Designing a nanobody against a glucose-6-phosphate isomerase

A glutamate follows two glycines in a loop of glucose-6-phosphate isomerase from Eubacteriales, offering a partner both a negative charge and backbone hydrogen bonds. This loop and the nearby strands form the site for our binder, a nanobody. All structures and binding outcomes here are computed, not measured.

The target sequence, possibly a single domain, is: MRIVFDDIKESLAPNFKGGEKSFASRAYSDGKNKMMKGRLVPGASIGLHRHEGNCEMIYVLEGSGKMLYDGGEERLSAGDFHYCPEGHEHSFINDGDRDLVFIAVVPAQ

The starting nanobody is: QVQLVETGGGLVQPGGSLRLSCTASGFTGPILYMTWYRQAPGKQRELVAVIFTISGTTNYTDSVRGRFTISRDNTKNMVYLQMNSLKPEDTAVYYCNVNSNSSWGQGTQVTVSS

Predicted complex (target, then binder):
Amino acid sequence: MRIVFDDIKESLAPNFKGGEKSFASRAYSDGKNKMMKGRLVPGASIGLHRHEGNCEMIYVLEGSGKMLYDGGEERLSAGDFHYCPEGHEHSFINDGDRDLVFIAVVPAQ
Amino acid sequence: QVQLVETGGGLVQPGGSLRLSCTASGFTGPILYMTWYRQAPGKQRELVAVIFTISGTTNYTDSVRGRFTISRDNTKNMVYLQMNSLKPEDTAVYYCNVNSNSSWGQGTQVTVSS
């Protein structure tokens, strides 16, 4: 099936997982998998959270940011892929001056 | 050059408290978030706490939630870690960071021993 994120209304989640500003997303879920196109404006973030019963895969489309992840931190830019396995925790921060736009998949484990 | 100086570590009994301090200098641009990490012997450095500077919102790793409090002094580029109900598992060298800067301070040793 084809998913057209532009046909899905963008939803804003203020202080998502205890982060800054809002997490904007266009999401499709089938009960097992959540697939989304996410957006963080400059200075916005997704707070530190742990994945239980699922994991998360993130592919950056535009911009750059910092991913705080269990054993440290990593910089992600357009074209980079981040994998947060089940049982691990992460936080995604737009420390840049442009929108951070990414694809995220949260499959059940 | 970014410089990070951690202080306030020491030897304490289980159930005790310590307050760590970090002075940060040499930054260009705004501070977006400040962090504390710790590293036990033979282990990887792990995130402990983060404070976001615009909202003041704090996040903690699960093992310290409810026992540790991160805070900052808006006027002095300082970040603190109040550590209560300390356990032997909290024994580590503690490091601060600002905006996930690539240079680290020397850290401050915390030892929790009966």

Numbering runs sequentially along each chain, not by an antibody scheme. Each step is compared with the reference, the best design so far, which at first is the starting nanobody.

The binder's Tyr33 rests on target Ile93, its Phe52 on target Glu20, Ser45 and Ile93, and its Ser100 hydrogen-bonds to target Lys66 and Glu73. Does Tyr33Arg + Phe52Leu + Ser100Gly leave predicted affinity intact? No, it drops, and no reliable binding arrangement emerges. Two rings and a hydroxyl disappear together, so no single replacement can be blamed.

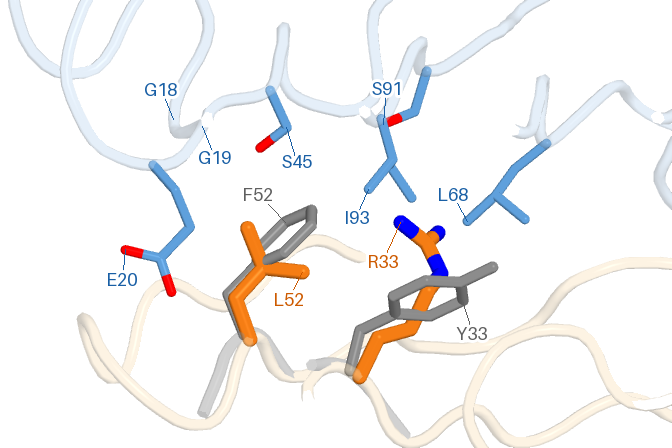
Phe52Leu and Tyr33Arg, overlaid on the reference pose near target Glu20, Ser45 and Ile93, with old side chains gray, new ones orange and target residues blue. Each close-up shows one of several predicted models, with close polar atoms joined by dashes; a bond that most other predictions lack is treated as absent in the text.

In the binder, Leu32 touches target Asp95, Phe52 lies against target Glu20, Ser45 and Ile93, and Asn59 hydrogen-bonds to the backbone of target Leu48. Does Leu32Tyr + Phe52Ile + Asn59Asp push predicted affinity up or down? Down, with the nanobody's placement uncertain. Isoleucine lacks a flat face and aspartate cannot donate a side-chain hydrogen bond, but these possible causes cannot be separated from the tyrosine's effect.

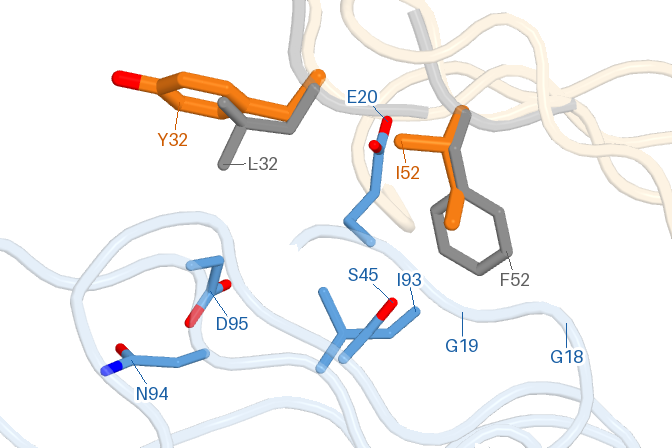
Phe52Ile and Leu32Tyr, overlaid on the reference pose near target Glu20, Ile93 and Asp95.

The binder's Val50, in CDR2, sits against target Leu68. Would Val50Tyr compromise the modelled hold on the target? Yes, it likely would. The complex is no longer predicted with confidence, perhaps because a tyrosine ring is too bulky for the space beside that leucine.

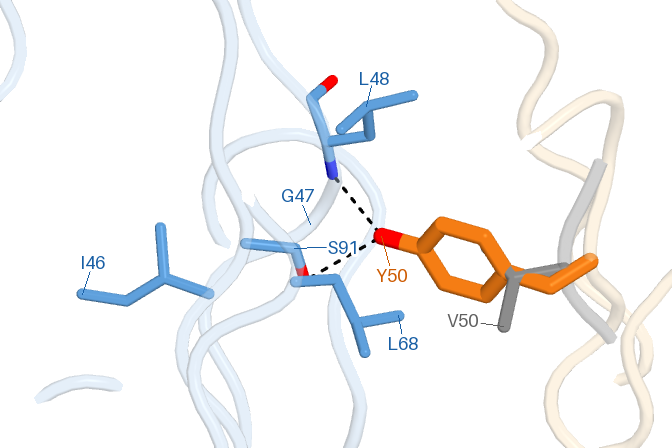
Val50Tyr near target Leu48 and Leu68.

The binder's Phe52 touches target Glu20, as do its Ile54, through a backbone hydrogen bond, and its Ser55, through backbone and side-chain bonds. Does Phe52Trp + Ile54Gly + Ser55Asp preserve predicted affinity? No, it falls, and the pose is unresolved. Aspartate might repel the glutamate, and glycine might loosen the loop, though neither is tested alone here.

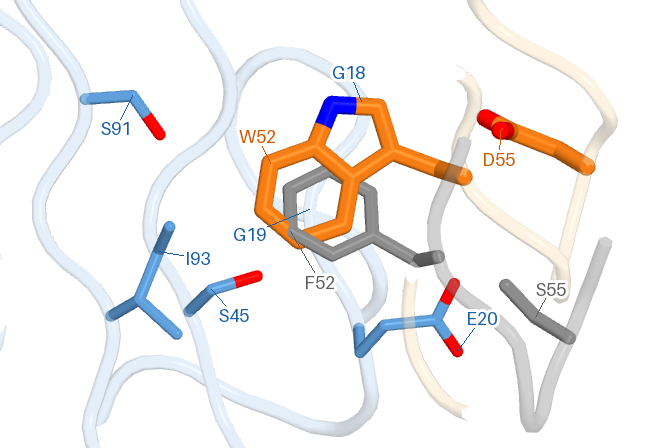
Phe52Trp and Ser55Asp near target Glu20, Ser45 and Ile93.

In CDR3, the binder's Ser100 makes a backbone hydrogen bond with target Lys66 and a side-chain one with target Glu73. Which way does Ser100Pro move expected affinity? Down, leaving no dependable model of the complex. Proline has no hydroxyl and constrains the backbone, so it could disturb either bond.

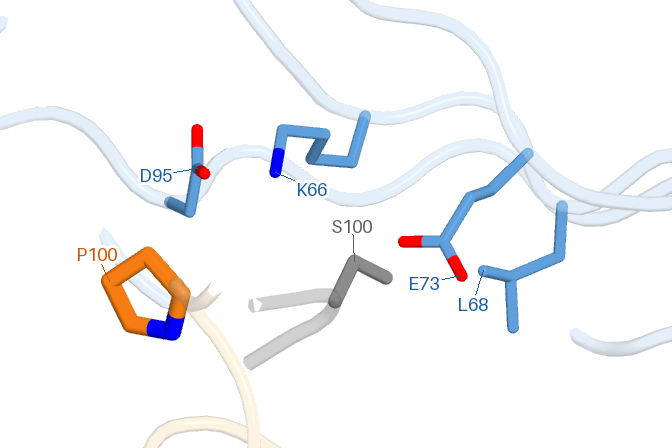
Ser100Pro, overlaid on the reference pose near target Lys66 and Glu73.

Consider the same binder serine, between target Lys66 and Glu73. Would Ser100Ala weaken the predicted grip? Yes, and the docking again becomes uncertain. Alanine removes only the hydroxyl, which glycine and proline also lack, suggesting that this group matters in the starting design.

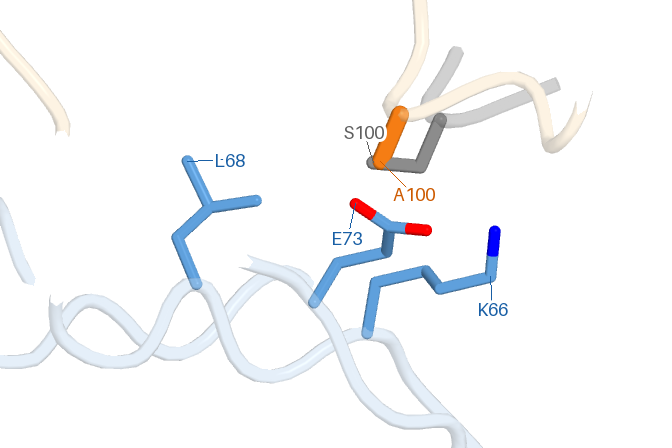
Ser100Ala near target Lys66 and Glu73.

The binder's Tyr33, in CDR1, leans on target Ile93. Does predicted affinity survive Tyr33Leu intact? No, it declines, and no convincing pose is found. Leucine is hydrophobic too, so the position may need tyrosine's reach, flat ring or hydroxyl.

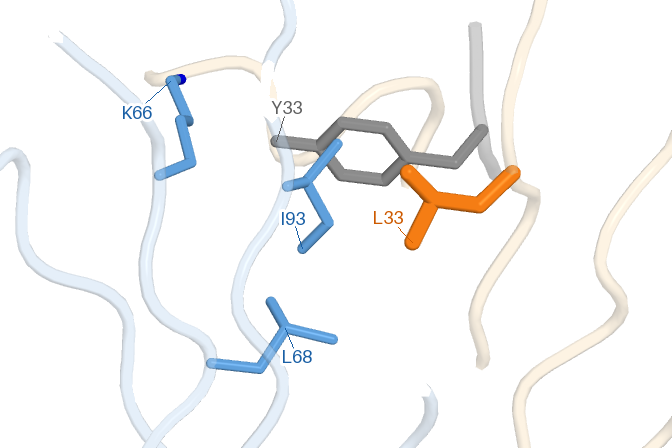
Tyr33Leu near target Leu68 and Ile93.

The binder's Ser55 holds target Glu20 by both backbone and side-chain hydrogen bonds. Does Ser55Asn raise or lower computed affinity? It lowers it, and the binding mode is left in doubt. Asparagine can donate hydrogen bonds, but its longer side chain may put the donor in the wrong place.

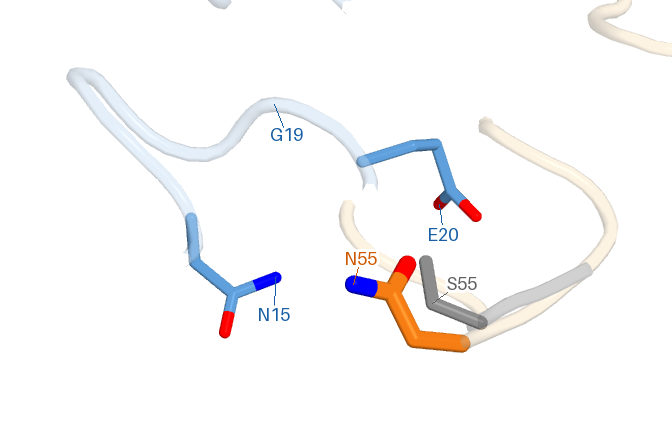
Ser55Asn near target Asn15, Gly19 and Glu20.

Take that binder serine again, with its bonds to target Glu20. Would Ser55Gly loosen the modelled hold? Yes, probably, and the nanobody has no clear placement. Glycine cannot crowd anything, so alongside asparagine it points to a need for a short, well-placed hydroxyl.

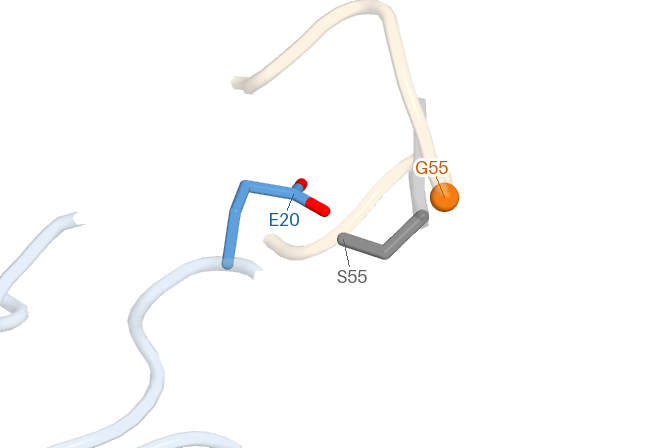
Ser55Gly beside target Glu20.

The binder's Phe52 lies against target Glu20, Ser45 and Ile93. Does Phe52Trp leave predicted affinity unchanged? No, it actually increases greatly, and this design becomes the reference. Tryptophan keeps those contacts, reaches target Gly19 and hydrogen-bonds to the backbone of target Gly18. Elsewhere, binder Asn59 also bonds to that backbone, binder Ile54 settles against target Glu20, and binder Tyr37 shifts from target Gly72 to Gly71. Glycines leave their backbone accessible, which plausibly suits a broad ring with an NH donor. The earlier loss with tryptophan therefore probably came from the accompanying Ile54Gly, Ser55Asp or both.

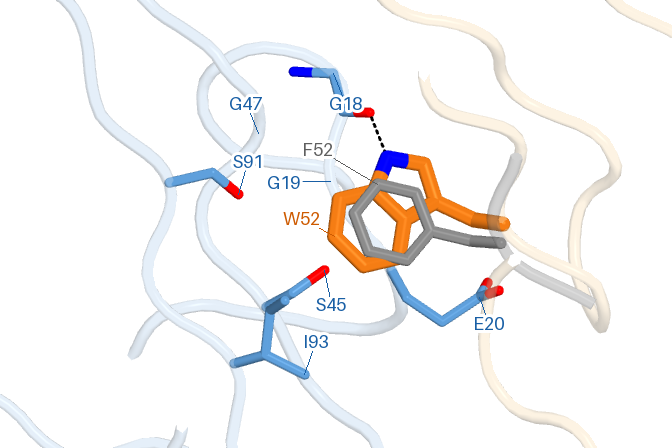
Phe52Trp near target Gly18, Gly19, Glu20, Ser45 and Ile93.

The binder's Leu32 contacts target Asp95, while its Thr35 and Val50 only graze target Leu68 in the new reference. Does Leu32Asp + Thr35Ile + Val50Ile send predicted affinity up or down? Far down, with no trustworthy complex. Two aspartates may repel each other, or the larger isoleucines may crowd the interface; the step cannot distinguish these.

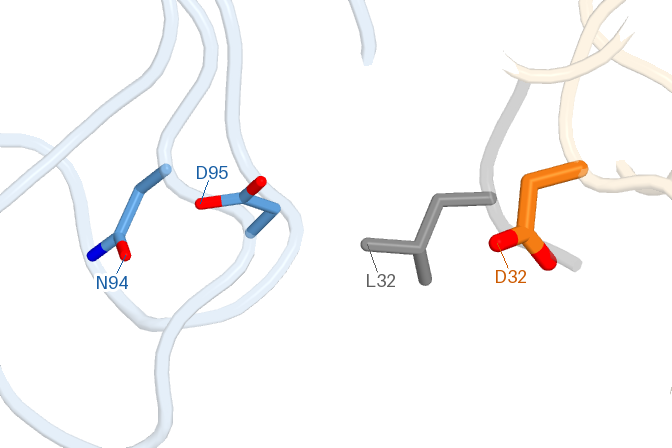
Leu32Asp near target Asn94 and Asp95.

The binder's Thr53 brushes target Glu20, its Ile54 touches that glutamate and makes a backbone bond to it, and its Thr57 rests on target Gly18. Would Thr53Ala + Ile54Lys + Thr57Asn compromise the predicted hold? Unlikely; it would probably tighten, and all three replacements enter the reference. Binder Asn57 keeps the old contact and adds a hydrogen bond to the backbone of target Gly19. Binder Ala53 still only brushes the glutamate, and binder Lys54 preserves its predecessor's contacts while approaching the like-charged target Lys21. The added bond is a plausible cause, but the credit belongs to the set.

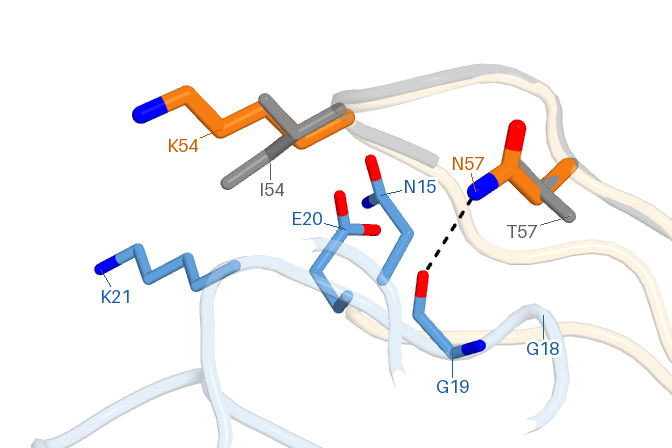
Thr57Asn and Ile54Lys near target Gly18, Gly19, Glu20 and Lys21.

In this reshaped loop, the binder's Ser55 still bonds to target Glu20 through backbone and side chain. Does Ser55Asn leave expected affinity intact here? No, it drops sharply, and the pose cannot be trusted. The same replacement loses in two backgrounds, supporting the idea that serine's geometry matters.

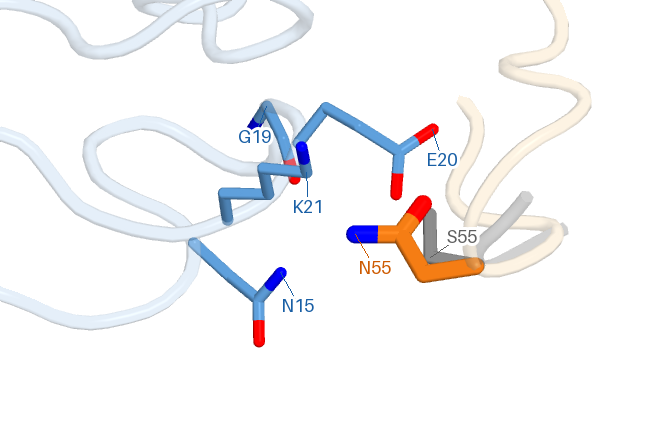
Ser55Asn, overlaid on the reference pose near target Gly19, Glu20 and Lys21.

The binder's Ala53 skims target Glu20, its Ser55 bonds to that residue, and its Asn57 engages target Gly18 and Gly19. In which direction does Ala53Thr + Ser55Asp + Asn57Thr push modelled affinity? Steeply down, without a settled arrangement. Both threonines were present in earlier, well-defined complexes, so suspicion falls mainly on an aspartate facing the glutamate, although it is not isolated.

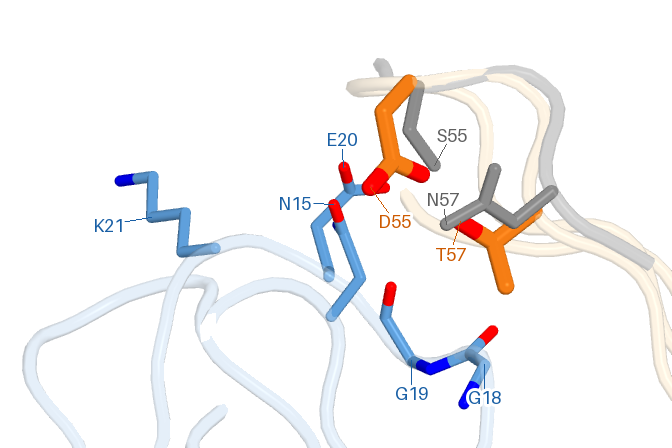
Asn57Thr and Ser55Asp, overlaid on the reference pose near target Gly18, Gly19 and Glu20.

The binder's Leu32 lies against target Asp95. Would Leu32Arg undermine the computed hold? Yes, severely, and no credible pose remains. A salt bridge might seem available, and the contacts do not explain the loss. Leucine may help shape CDR1, but that is conjecture.

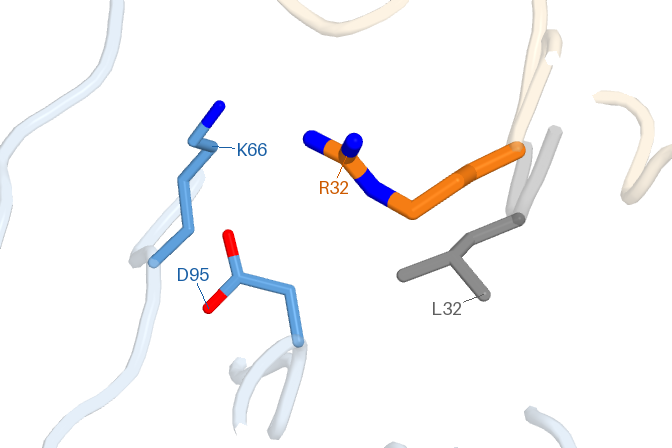
Leu32Arg near target Lys66 and Asp95.

The binder's Leu32 meets target Asp95, its Asn57 touches target Gly18 and bonds to the Gly19 backbone, and its Asn99 makes slight contact with target Lys66. Does Leu32Ile + Asn57Phe + Asn99Arg maintain predicted affinity? No, it falls a long way, and the interface is uncertain. Phenylalanine cannot make asparagine's side-chain hydrogen bond, arginine brings positive charge toward a lysine, and isoleucine changes the branching; any could contribute.

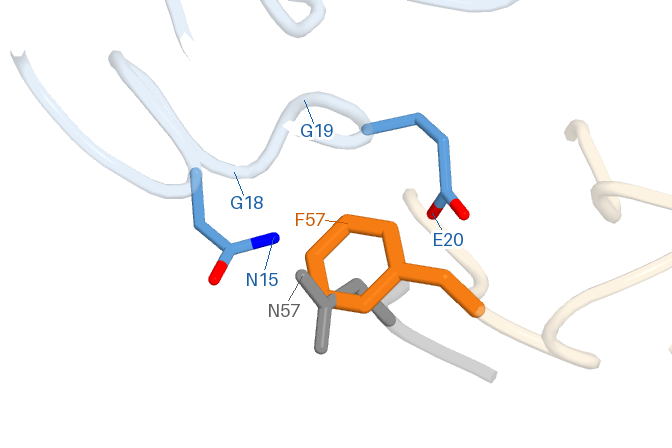
Asn57Phe near target Asn15, Gly18, Gly19 and Glu20.

The binder's Lys54 touches target Glu20, makes a backbone bond to it, and lies near target Lys21. Does Lys54Leu move predicted affinity up or down? Neither direction, it seems, so the reference keeps lysine. Leucine retains both interactions with the glutamate and rests against target Lys21 without the like-charge pairing. Charge apparently matters little here, perhaps because the hydrogen bond uses the binder's backbone.

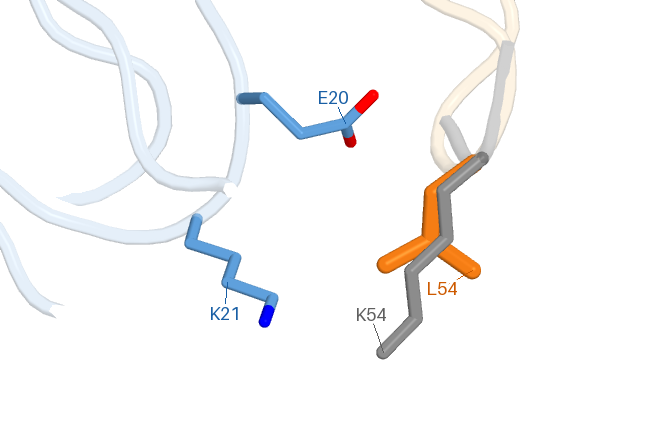
Lys54Leu near target Glu20 and Lys21.

The best design overall carries Phe52Trp + Thr53Ala + Ile54Lys + Thr57Asn. It has a confidently modelled interface and is predicted to bind far better than the start.

Its sequence is: QVQLVETGGGLVQPGGSLRLSCTASGFTGPILYMTWYRQAPGKQRELVAVIWAKSGNTNYTDSVRGRFTISRDNTKNMVYLQMNSLKPEDTAVYYCNVNSNSSWGQGTQVTVSS

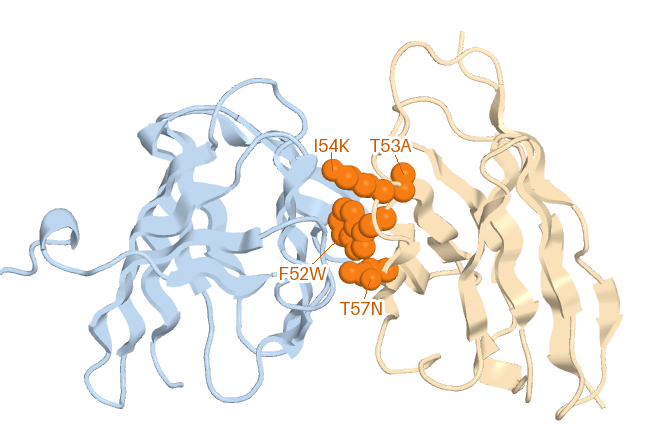
The whole final complex, with the target pale blue, the binder pale orange and side chains that differ from the start as orange spheres.

The predictions favor a binder whose CDR2 grips the target's loop from Gly18 to Glu20. Binder position 52 does best with tryptophan, a broad ring that also hydrogen-bonds to the target backbone, and position 55 with serine, a short hydroxyl for target Glu20. Binder asparagines at 57 and 59 add bonds to the target backbone, though neither is tested alone. Binder position 54 accepts lysine or leucine about equally.

Around this center, the models favor keeping the binder's Leu32 beside target Asp95, its aromatic Tyr33 against target Leu68 and Ile93, and its compact Val50. They also favor binder Ser100 beside target Glu73, although its hydrogen bonds are not evident in the final model. The binder's framework contributes untested contacts: Tyr37 with target Gly71, Leu47 with target Leu48 and Leu68, a hydrogen bond from Thr61 to target Glu89, and a salt bridge from Asp62 to target Arg50.

On the binder, the predictions argue against a bulky ring at 50, trading away the ring at 33, arginine at 32, and removing the hydroxyl at 55 or 100. On the weaker evidence of combined replacements, they also disfavor aliphatic side chains at 52 and acidic ones facing target Glu20 or Asp95.